# Editing an antibody Fv against a winged helix-turn-helix domain

The starting design was an antibody Fv whose heavy chain (HC) and light chain (LC) sat across a loop and the neighboring helices of a winged helix-turn-helix domain-containing protein from Planctomycetota. All structures and outcomes here are computed predictions, untested by experiment.

Target (possibly one domain of the protein): MAAGTETTETTTTLLQQIGEAAGNVWQVLQDEGPTSLSKLVKQVDFPRDVVVAAMGWLAREDKLQVDETSRGRLISLREEQF

Starting design: VH: EVQLQESGPSLVKPSQTLSLTCSVTGDSVDDLSYSWIRKFPGNKLEYMGYINPGGKARYHPSLKSRISITRDTSKNQHYLQLSSVTTEDTATYYCANYSGTYWGEGTLVTVSA VL: DIVLTQSPATLSVTPGDSVSLSCRASQSVGNNLHWYQQKSHESPRLLIKYASTLLSGIPSRFSGSGSGTDFTLSINSVETEDFGMYFCQQKNSFPWTFGGGTKLEIK

A model of the two together, with the target as the first chain:
Amino acid sequence: MAAGTETTETTTTLLQQIGEAAGNVWQVLQDEGPTSLSKLVKQVDFPRDVVVAAMGWLAREDKLQVDETSRGRLISLREEQF
Amino acid sequence: EVQLQESGPSLVKPSQTLSLTCSVTGDSVDDLSYSWIRKFPGNKLEYMGYINPGGKARYHPSLKSRISITRDTSKNQHYLQLSSVTTEDTATYYCANYSGTYWGEGTLVTVSA
Amino acid sequence: DIVLTQSPATLSVTPGDSVSLSCRASQSVGNNLHWYQQKSHESPRLLIKYASTLLSGIPSRFSGSGSGTDFTLSINSVETEDFGMYFCQQKNSFPWTFGGGTKLEIK
């Protein structure tokens, strides 16, 4: 990153990116309902690895359902039946 | 840009099966969920159900015995079938994406002898 | 099923007036309450999602508020293109349900 010609940008950490991406993943699934993994990766504006890590974040919080289909993974929010 | 278009007959006789097609362009029925909604005379809207990218559908309980929502991924279409129709099924039928940000133009289906 | 009751059924106003439309749910829907506009011979148009989030391209004179059971759609300084039907929808408990609508008409 060159000094002098551009405003200095604060680089967000990987952990901050994963946290922000988890919010975005949650919002896409809330809006769109069940969504293919490939579409989810396209809609969340972070690198694929960060999006997948964000899914892991939500999975640890017990918020995701993942189904294997013949065409790939189907991602959804767990139904609220507490 | 996503576009949706309903097609099918505008007149169906009582006791027959209503069959409609929703054609999707700009996105894939493999990726997102899609809905059928109908609007009765008198401006009452009813959410009929949706189909997920895996091909499984969820239906309004009052329709569950008569409704089928299916898809053909090679044609990028999804379908509504409603069996044993009566004049009370006369409505404008819409397909939409699950989020409700894209709707078809709607198609009026009249159930009449 | 969650019943959404919209009031008033009809609202007659002059362009330039500010109005509020009510939607009341029979049980809590959290913020999972959405507002649609439908003009004659058109498909429904999503205006507001999750009670208060304005969709891209919707004029800022529209706003939404509320949570739980009581929700309001507000239009600040109604314009002539705003006349038509307004529906609320909940997506908290399946089946998703719509309110009966409020007709916004010119006085």

Numbering runs sequentially along each chain, without an antibody numbering scheme. Binder residues are marked HC or LC.

CDR-H1 followed the target's G33–S36 loop and the helix after it. HC S33 hydrogen-bonded to the backbone of target P34, HC L32 lay against target E32, T35 and K39, and HC D31 hydrogen-bonded to target S36 and S38. HC D27 and D30 formed salt bridges with target K39 and R71, respectively.

In CDR-H2, HC N52 and P53 rested on target P34, and HC R58 paired with target E79. HC Y98 in CDR-H3 covered target D31 through G33, while LC K49 and Y50 met the helix end at target Q30 and D31. Each round edited the baseline, the best design so far.

## Round 1: HC L32Y + HC S99T

HC L32Y + HC S99T ranked far lower than the start. The leucine had nestled against target E32, T35 and K39, while the serine only grazed target D31 and E32. The variant could not be placed reliably. Tyrosine's hydroxyl may have been hard to accommodate, but either edit could be responsible.

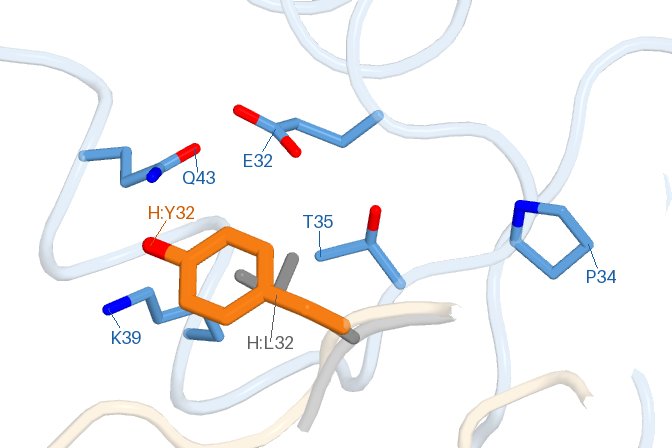
HC L32Y overlaid on the earlier pose near target E32, T35 and K39, with the old side chain gray, the new one orange and target residues blue. In every panel, a dashed line is a polar contact in that particular model; the text goes by what most predictions agree on, which may be fewer bonds.

## Round 2: HC S33E + HC N97L

HC S33E + HC N97L was computed to be highly unfavorable. The serine had bonded to the backbone of target P34, and the asparagine had brushed target E32. No dependable pose emerged. Glutamate is longer than serine and normally cannot donate a hydrogen bond, so it plausibly suited this close approach poorly.

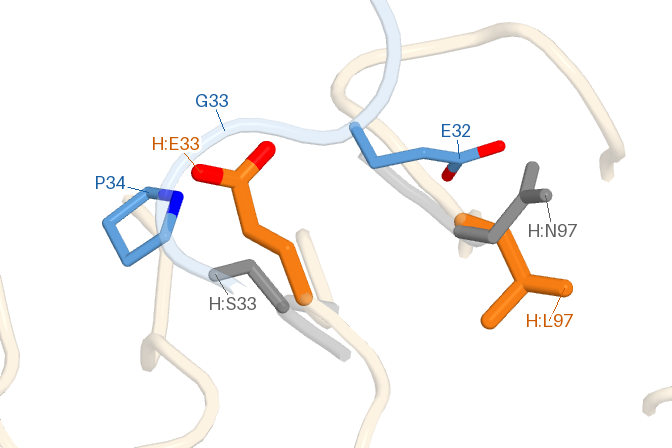
HC S33E + HC N97L overlaid on the earlier pose beside target E32, G33 and P34.

## Round 3: HC D31K + HC S99P

HC D31K + HC S99P underperformed badly in silico. The aspartate had bonded to target S36 and S38 beside K39, whereas the serine had made little contact. The variant's placement was uncertain. Lysine would put positive charge next to target K39, and proline could have distorted CDR-H3.

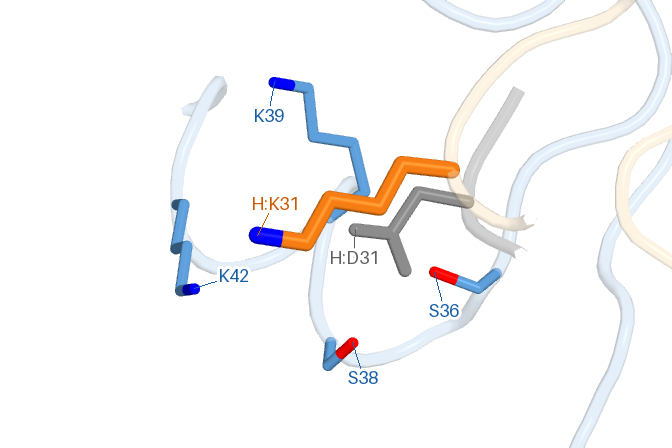
HC D31K overlaid on the earlier pose near target S36, S38, K39 and K42.

## Round 4: HC D27L + HC Y98F

With HC D27L + HC Y98F, the modelled interaction got weaker. Leucine gave up the salt bridge to target K39 and found no lasting contact. Phenylalanine still covered target E32 and G33 but no longer reached target D31. The unedited HC D31 also lost its hydrogen bonds to target S36 and S38, suggesting that the disturbance spread along CDR-H1.

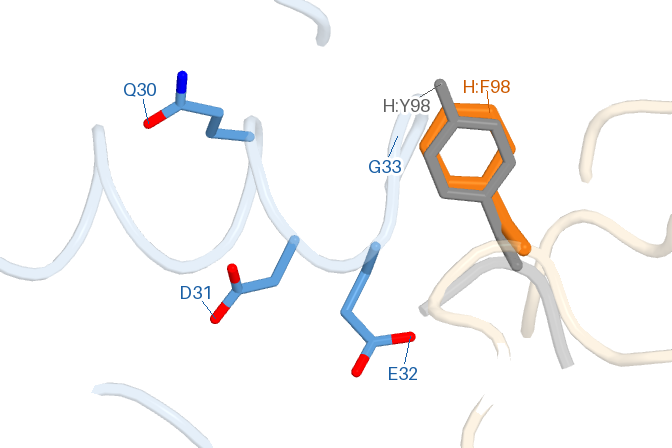
HC Y98F beside target Q30, D31, E32 and G33.

## Round 5: HC S33D + HC Y98D

HC S33D + HC Y98D ranked much worse. The edits replaced the serine bonded to target P34 and the ring covering target D31 through G33, and left no trustworthy pose. Repulsion is a reasonable inference, since both new carboxylates would lie near the target's acidic D31 and E32.

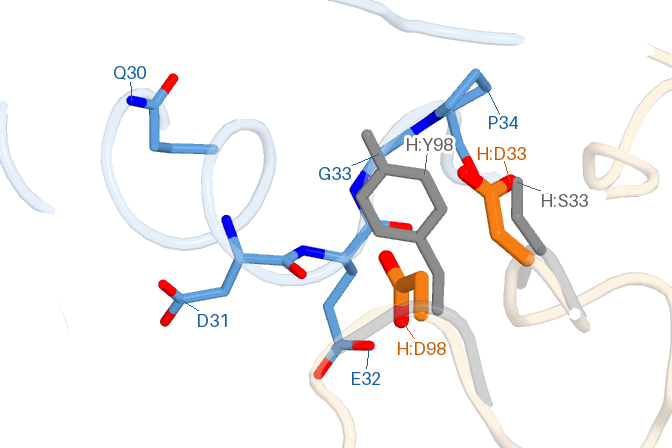
HC S33D + HC Y98D overlaid on the earlier pose along target Q30 to P34.

## Round 6: LC S93K

LC S93K left the ranking essentially unchanged. Neither serine nor lysine at this CDR-L3 position stayed in contact with the target, so the added charge apparently had no partner. The starting design remained the baseline.

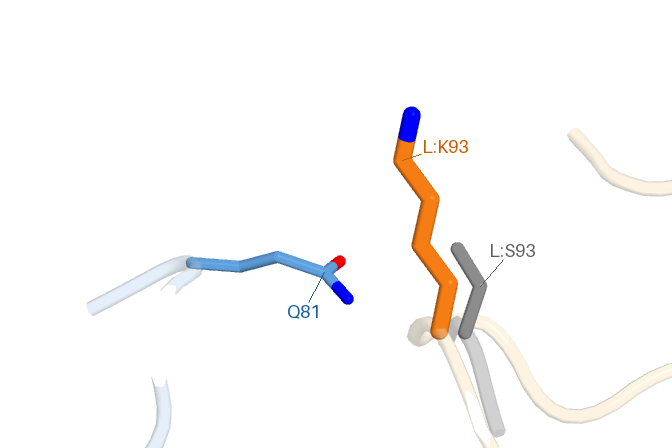
LC S93K with target Q81.

## Round 7: HC L32F + LC Y50R

HC L32F + LC Y50R outperformed the start in silico and became the baseline. In CDR-L2, the tyrosine had hydrogen-bonded to target D31 and the backbone of Q30. Arginine instead formed a salt bridge with target D31 and lay along Q27 and Q30, a natural match for an acidic, polar helix face. LC N31 also gained a hydrogen bond to target Q30.

Phenylalanine kept the leucine's contacts and added target Q43. Around it, HC D31 lost its bonds to target S36 and took over the salt bridge to K39 from HC D27. This round alone could not apportion the gain between the edits.

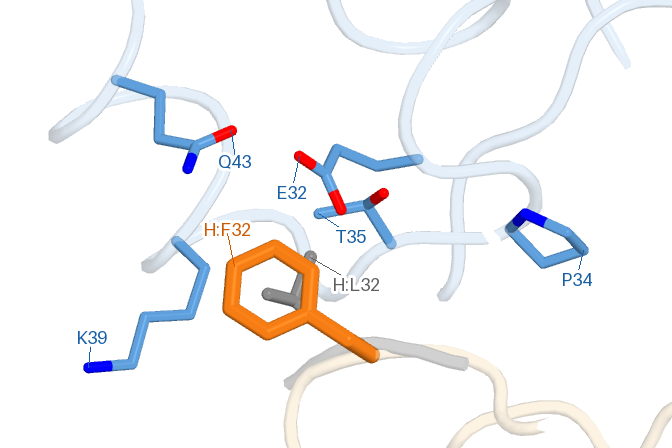
HC L32F among target E32, P34, T35, K39 and Q43.

## Round 8: HC F32L + LC S52N

HC F32L + LC S52N ranked higher still and was carried forward. Returning to leucine gave up target Q43, but HC D31 recovered its bonds to target S36, and the K39 salt bridge passed back to HC D27. LC position 52 had no persistent contact before or after. Leucine probably seated CDR-H1 better, although an indirect effect of LC S52N could not be excluded.

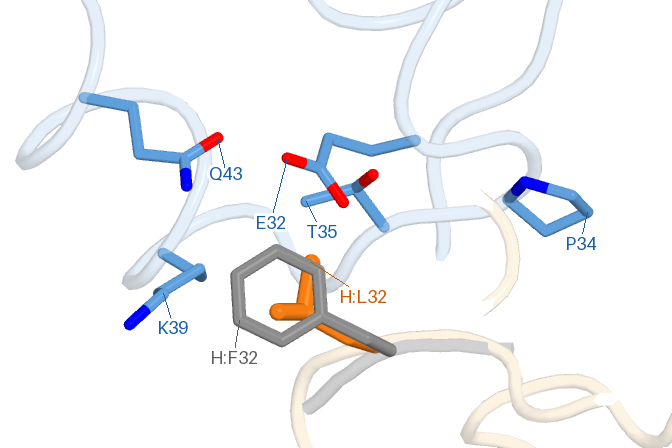
HC F32L among target E32, P34, T35, K39 and Q43.

## Round 9: LC N32E

LC N32E was computed to be about neutral and was not kept. Both side chains touched target Q30 and hydrogen-bonded to it. A glutamine amide can bond with either an amide or a carboxylate, which may explain the tolerance.

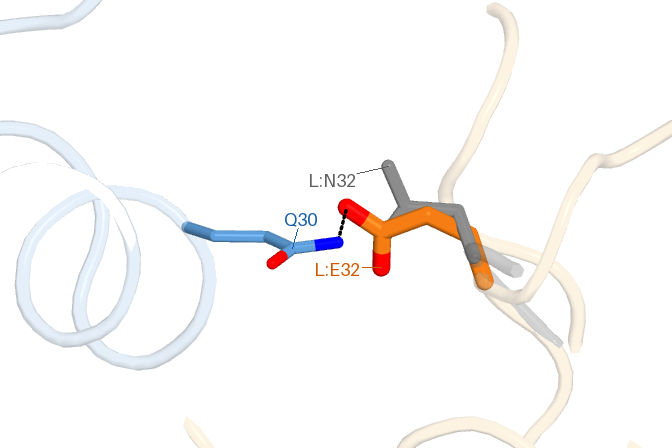
LC N32E beside target Q30.

## Round 10: HC D31E + HC L32I

HC D31E + HC L32I ranked below the baseline. Glutamate kept the backbone-to-backbone bond with target S36 and reached R71 for a salt bridge, but lost the other S36 hydrogen bond and the K39 contact. Isoleucine, which branches closer to the backbone, touched only target K39, leaving E32 and T35. The new salt bridge apparently did not make up for the poorer fit.

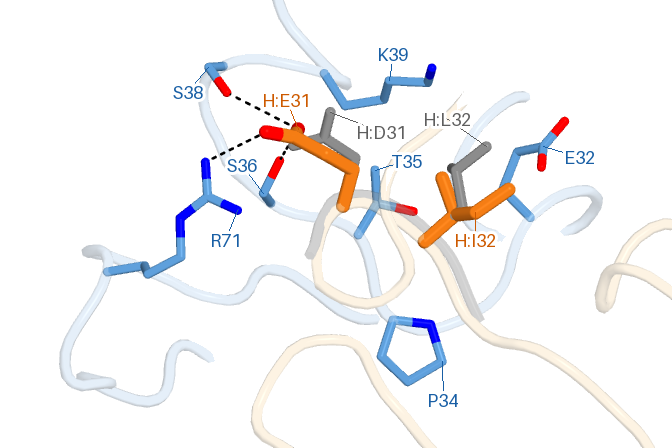
HC D31E + HC L32I near target E32, T35, S36, K39 and R71.

## Round 11: LC R50H

The modelled interaction got much weaker with LC R50H. Histidine still touched target Q30, but it no longer reached Q27 and offered target D31 a hydrogen bond in place of a salt bridge. This single edit isolated the value of arginine, most likely its length and dependable positive charge.

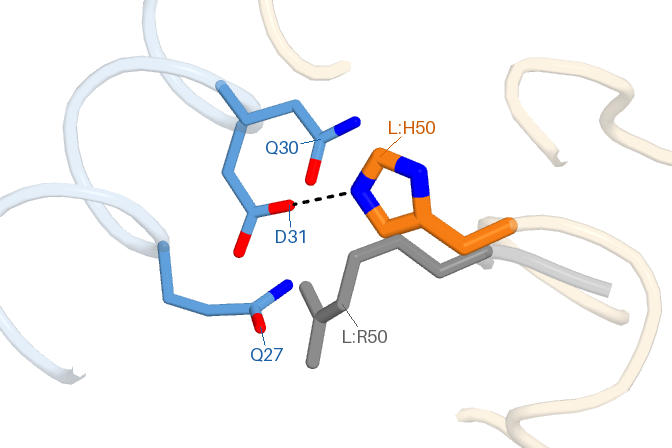
LC R50H facing target Q27, Q30 and D31.

## Round 12: HC S33W + HC N52M

HC S33W + HC N52M was computed to be strongly unfavorable. The serine had bonded to target P34, and the asparagine had rested against P34 and L74. The variant found no convincing pose. Two larger side chains may have crowded the target's proline.

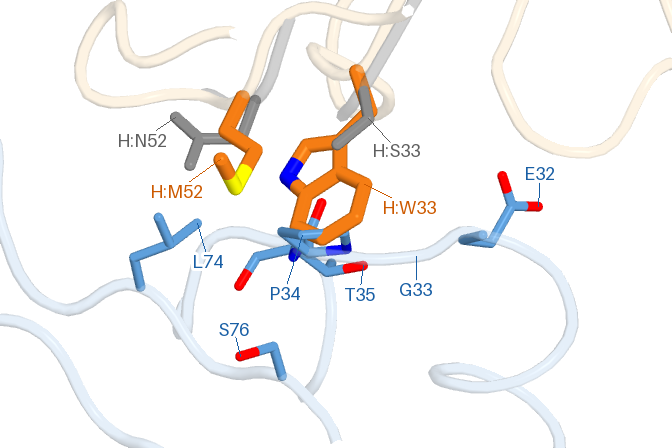
HC S33W + HC N52M overlaid on the earlier pose near target P34, T35 and L74.

## Round 13: HC D30Y + HC Y98W

HC D30Y + HC Y98W ranked far worse. Tyrosine still touched target R71 but could not form the aspartate's salt bridge. Tryptophan extended its coverage to target Q30, yet HC D27 lost its salt bridge to target K39 and HC D31 its bonds to S36. Broader ring contact evidently did not offset these polar losses.

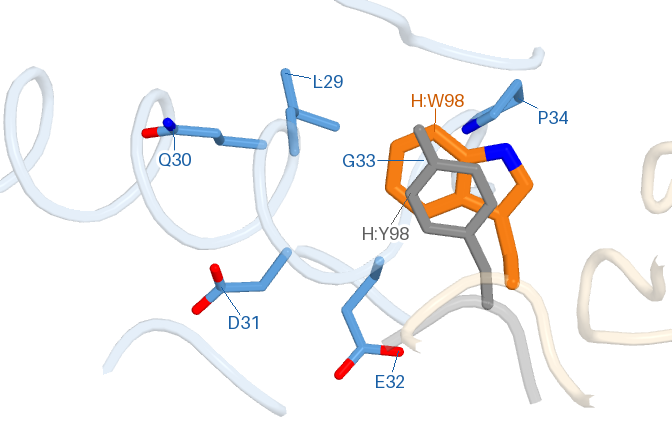
HC Y98W beside target L29 to P34.

## Round 14: HC Y50L + HC Y98D

HC Y50L + HC Y98D underperformed by a wide margin in silico. One tyrosine had rested on target P34 and the other on target D31 through G33. Without them, no reliable pose was predicted. The loss of flat aromatic surfaces could explain this, as could an aspartate facing the target's acids.

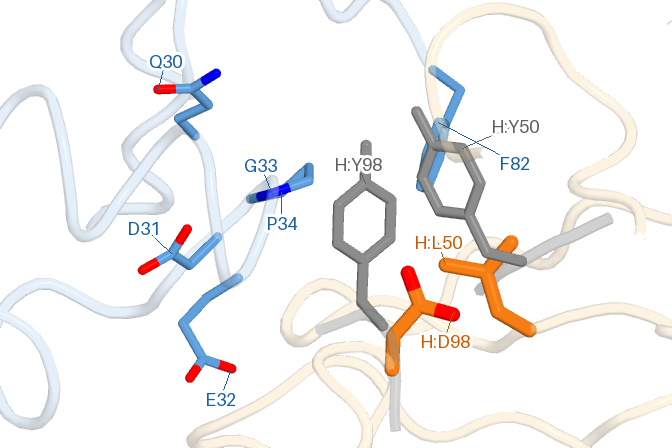
HC Y50L + HC Y98D with target Q30 to P34 and F82.

## Round 15: HC S33R + HC Y98W

HC S33R + HC Y98W ranked much lower. The serine's bond to target P34 and the tyrosine's neighboring contacts gave way to an uncertain pose. Acidic, aromatic and basic replacements for HC S33 had all fared poorly, hinting at limited space, though each came with a second edit.

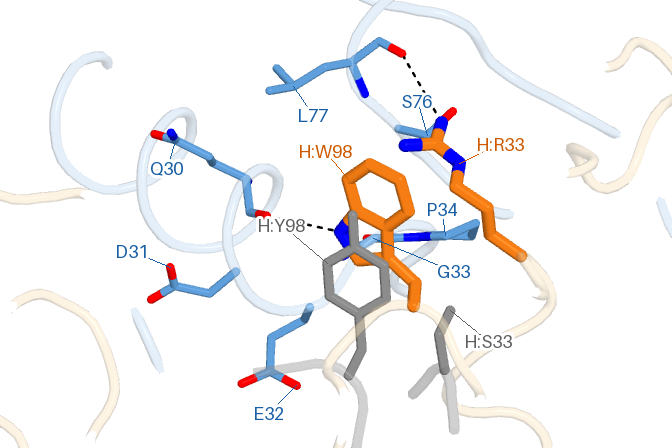
HC S33R + HC Y98W with target Q30 to P34, S76 and L77.

## Round 16: HC N52D

HC N52D was computed to be favorable and became the baseline. Aspartate, nearly the same shape as asparagine, touched the same target residues, P34 and L74. These contacts do not explain the gain.

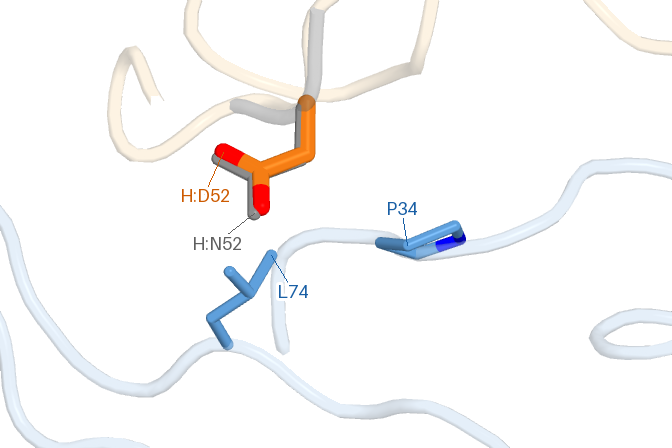
HC N52D against target P34 and L74.

## The best design and what the target wants

The round 16 design was best overall. It carried HC N52D + LC Y50R + LC S52N, had a confidently predicted interface and ranked far above the start.

Final design: VH: EVQLQESGPSLVKPSQTLSLTCSVTGDSVDDLSYSWIRKFPGNKLEYMGYIDPGGKARYHPSLKSRISITRDTSKNQHYLQLSSVTTEDTATYYCANYSGTYWGEGTLVTVSA VL: DIVLTQSPATLSVTPGDSVSLSCRASQSVGNNLHWYQQKSHESPRLLIKRANTLLSGIPSRFSGSGSGTDFTLSINSVETEDFGMYFCQQKNSFPWTFGGGTKLEIK

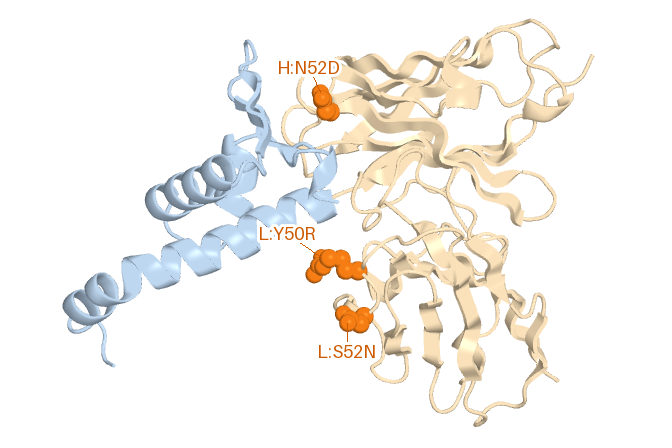
The final complex, with the target pale blue, the binder pale orange and the side chains that differ from the start as orange spheres.

The predictions favor a long, positive side chain facing the target's Q27, Q30 and D31. Arginine at LC 50 filled that role, with LC K49 also pairing with target D31. Nearby, LC 32 accepted asparagine or glutamate.

Around the target's P34 loop, they favor close fit: a small serine at HC 33, leucine at HC 32, aspartate at HC 52, and tyrosines at HC 50 and 98. On the basic side, they favor aspartates at HC 27, 30 and 31, facing target K39, R71 and S36/S38, respectively. Apart from LC 50 and HC 52, these side-chain preferences rest on paired edits and are less certain.

The predictions argue against bulk or charge at HC 33, acid at HC 98, histidine at LC 50, and giving up the CDR-H1 aspartates for extra surface contact.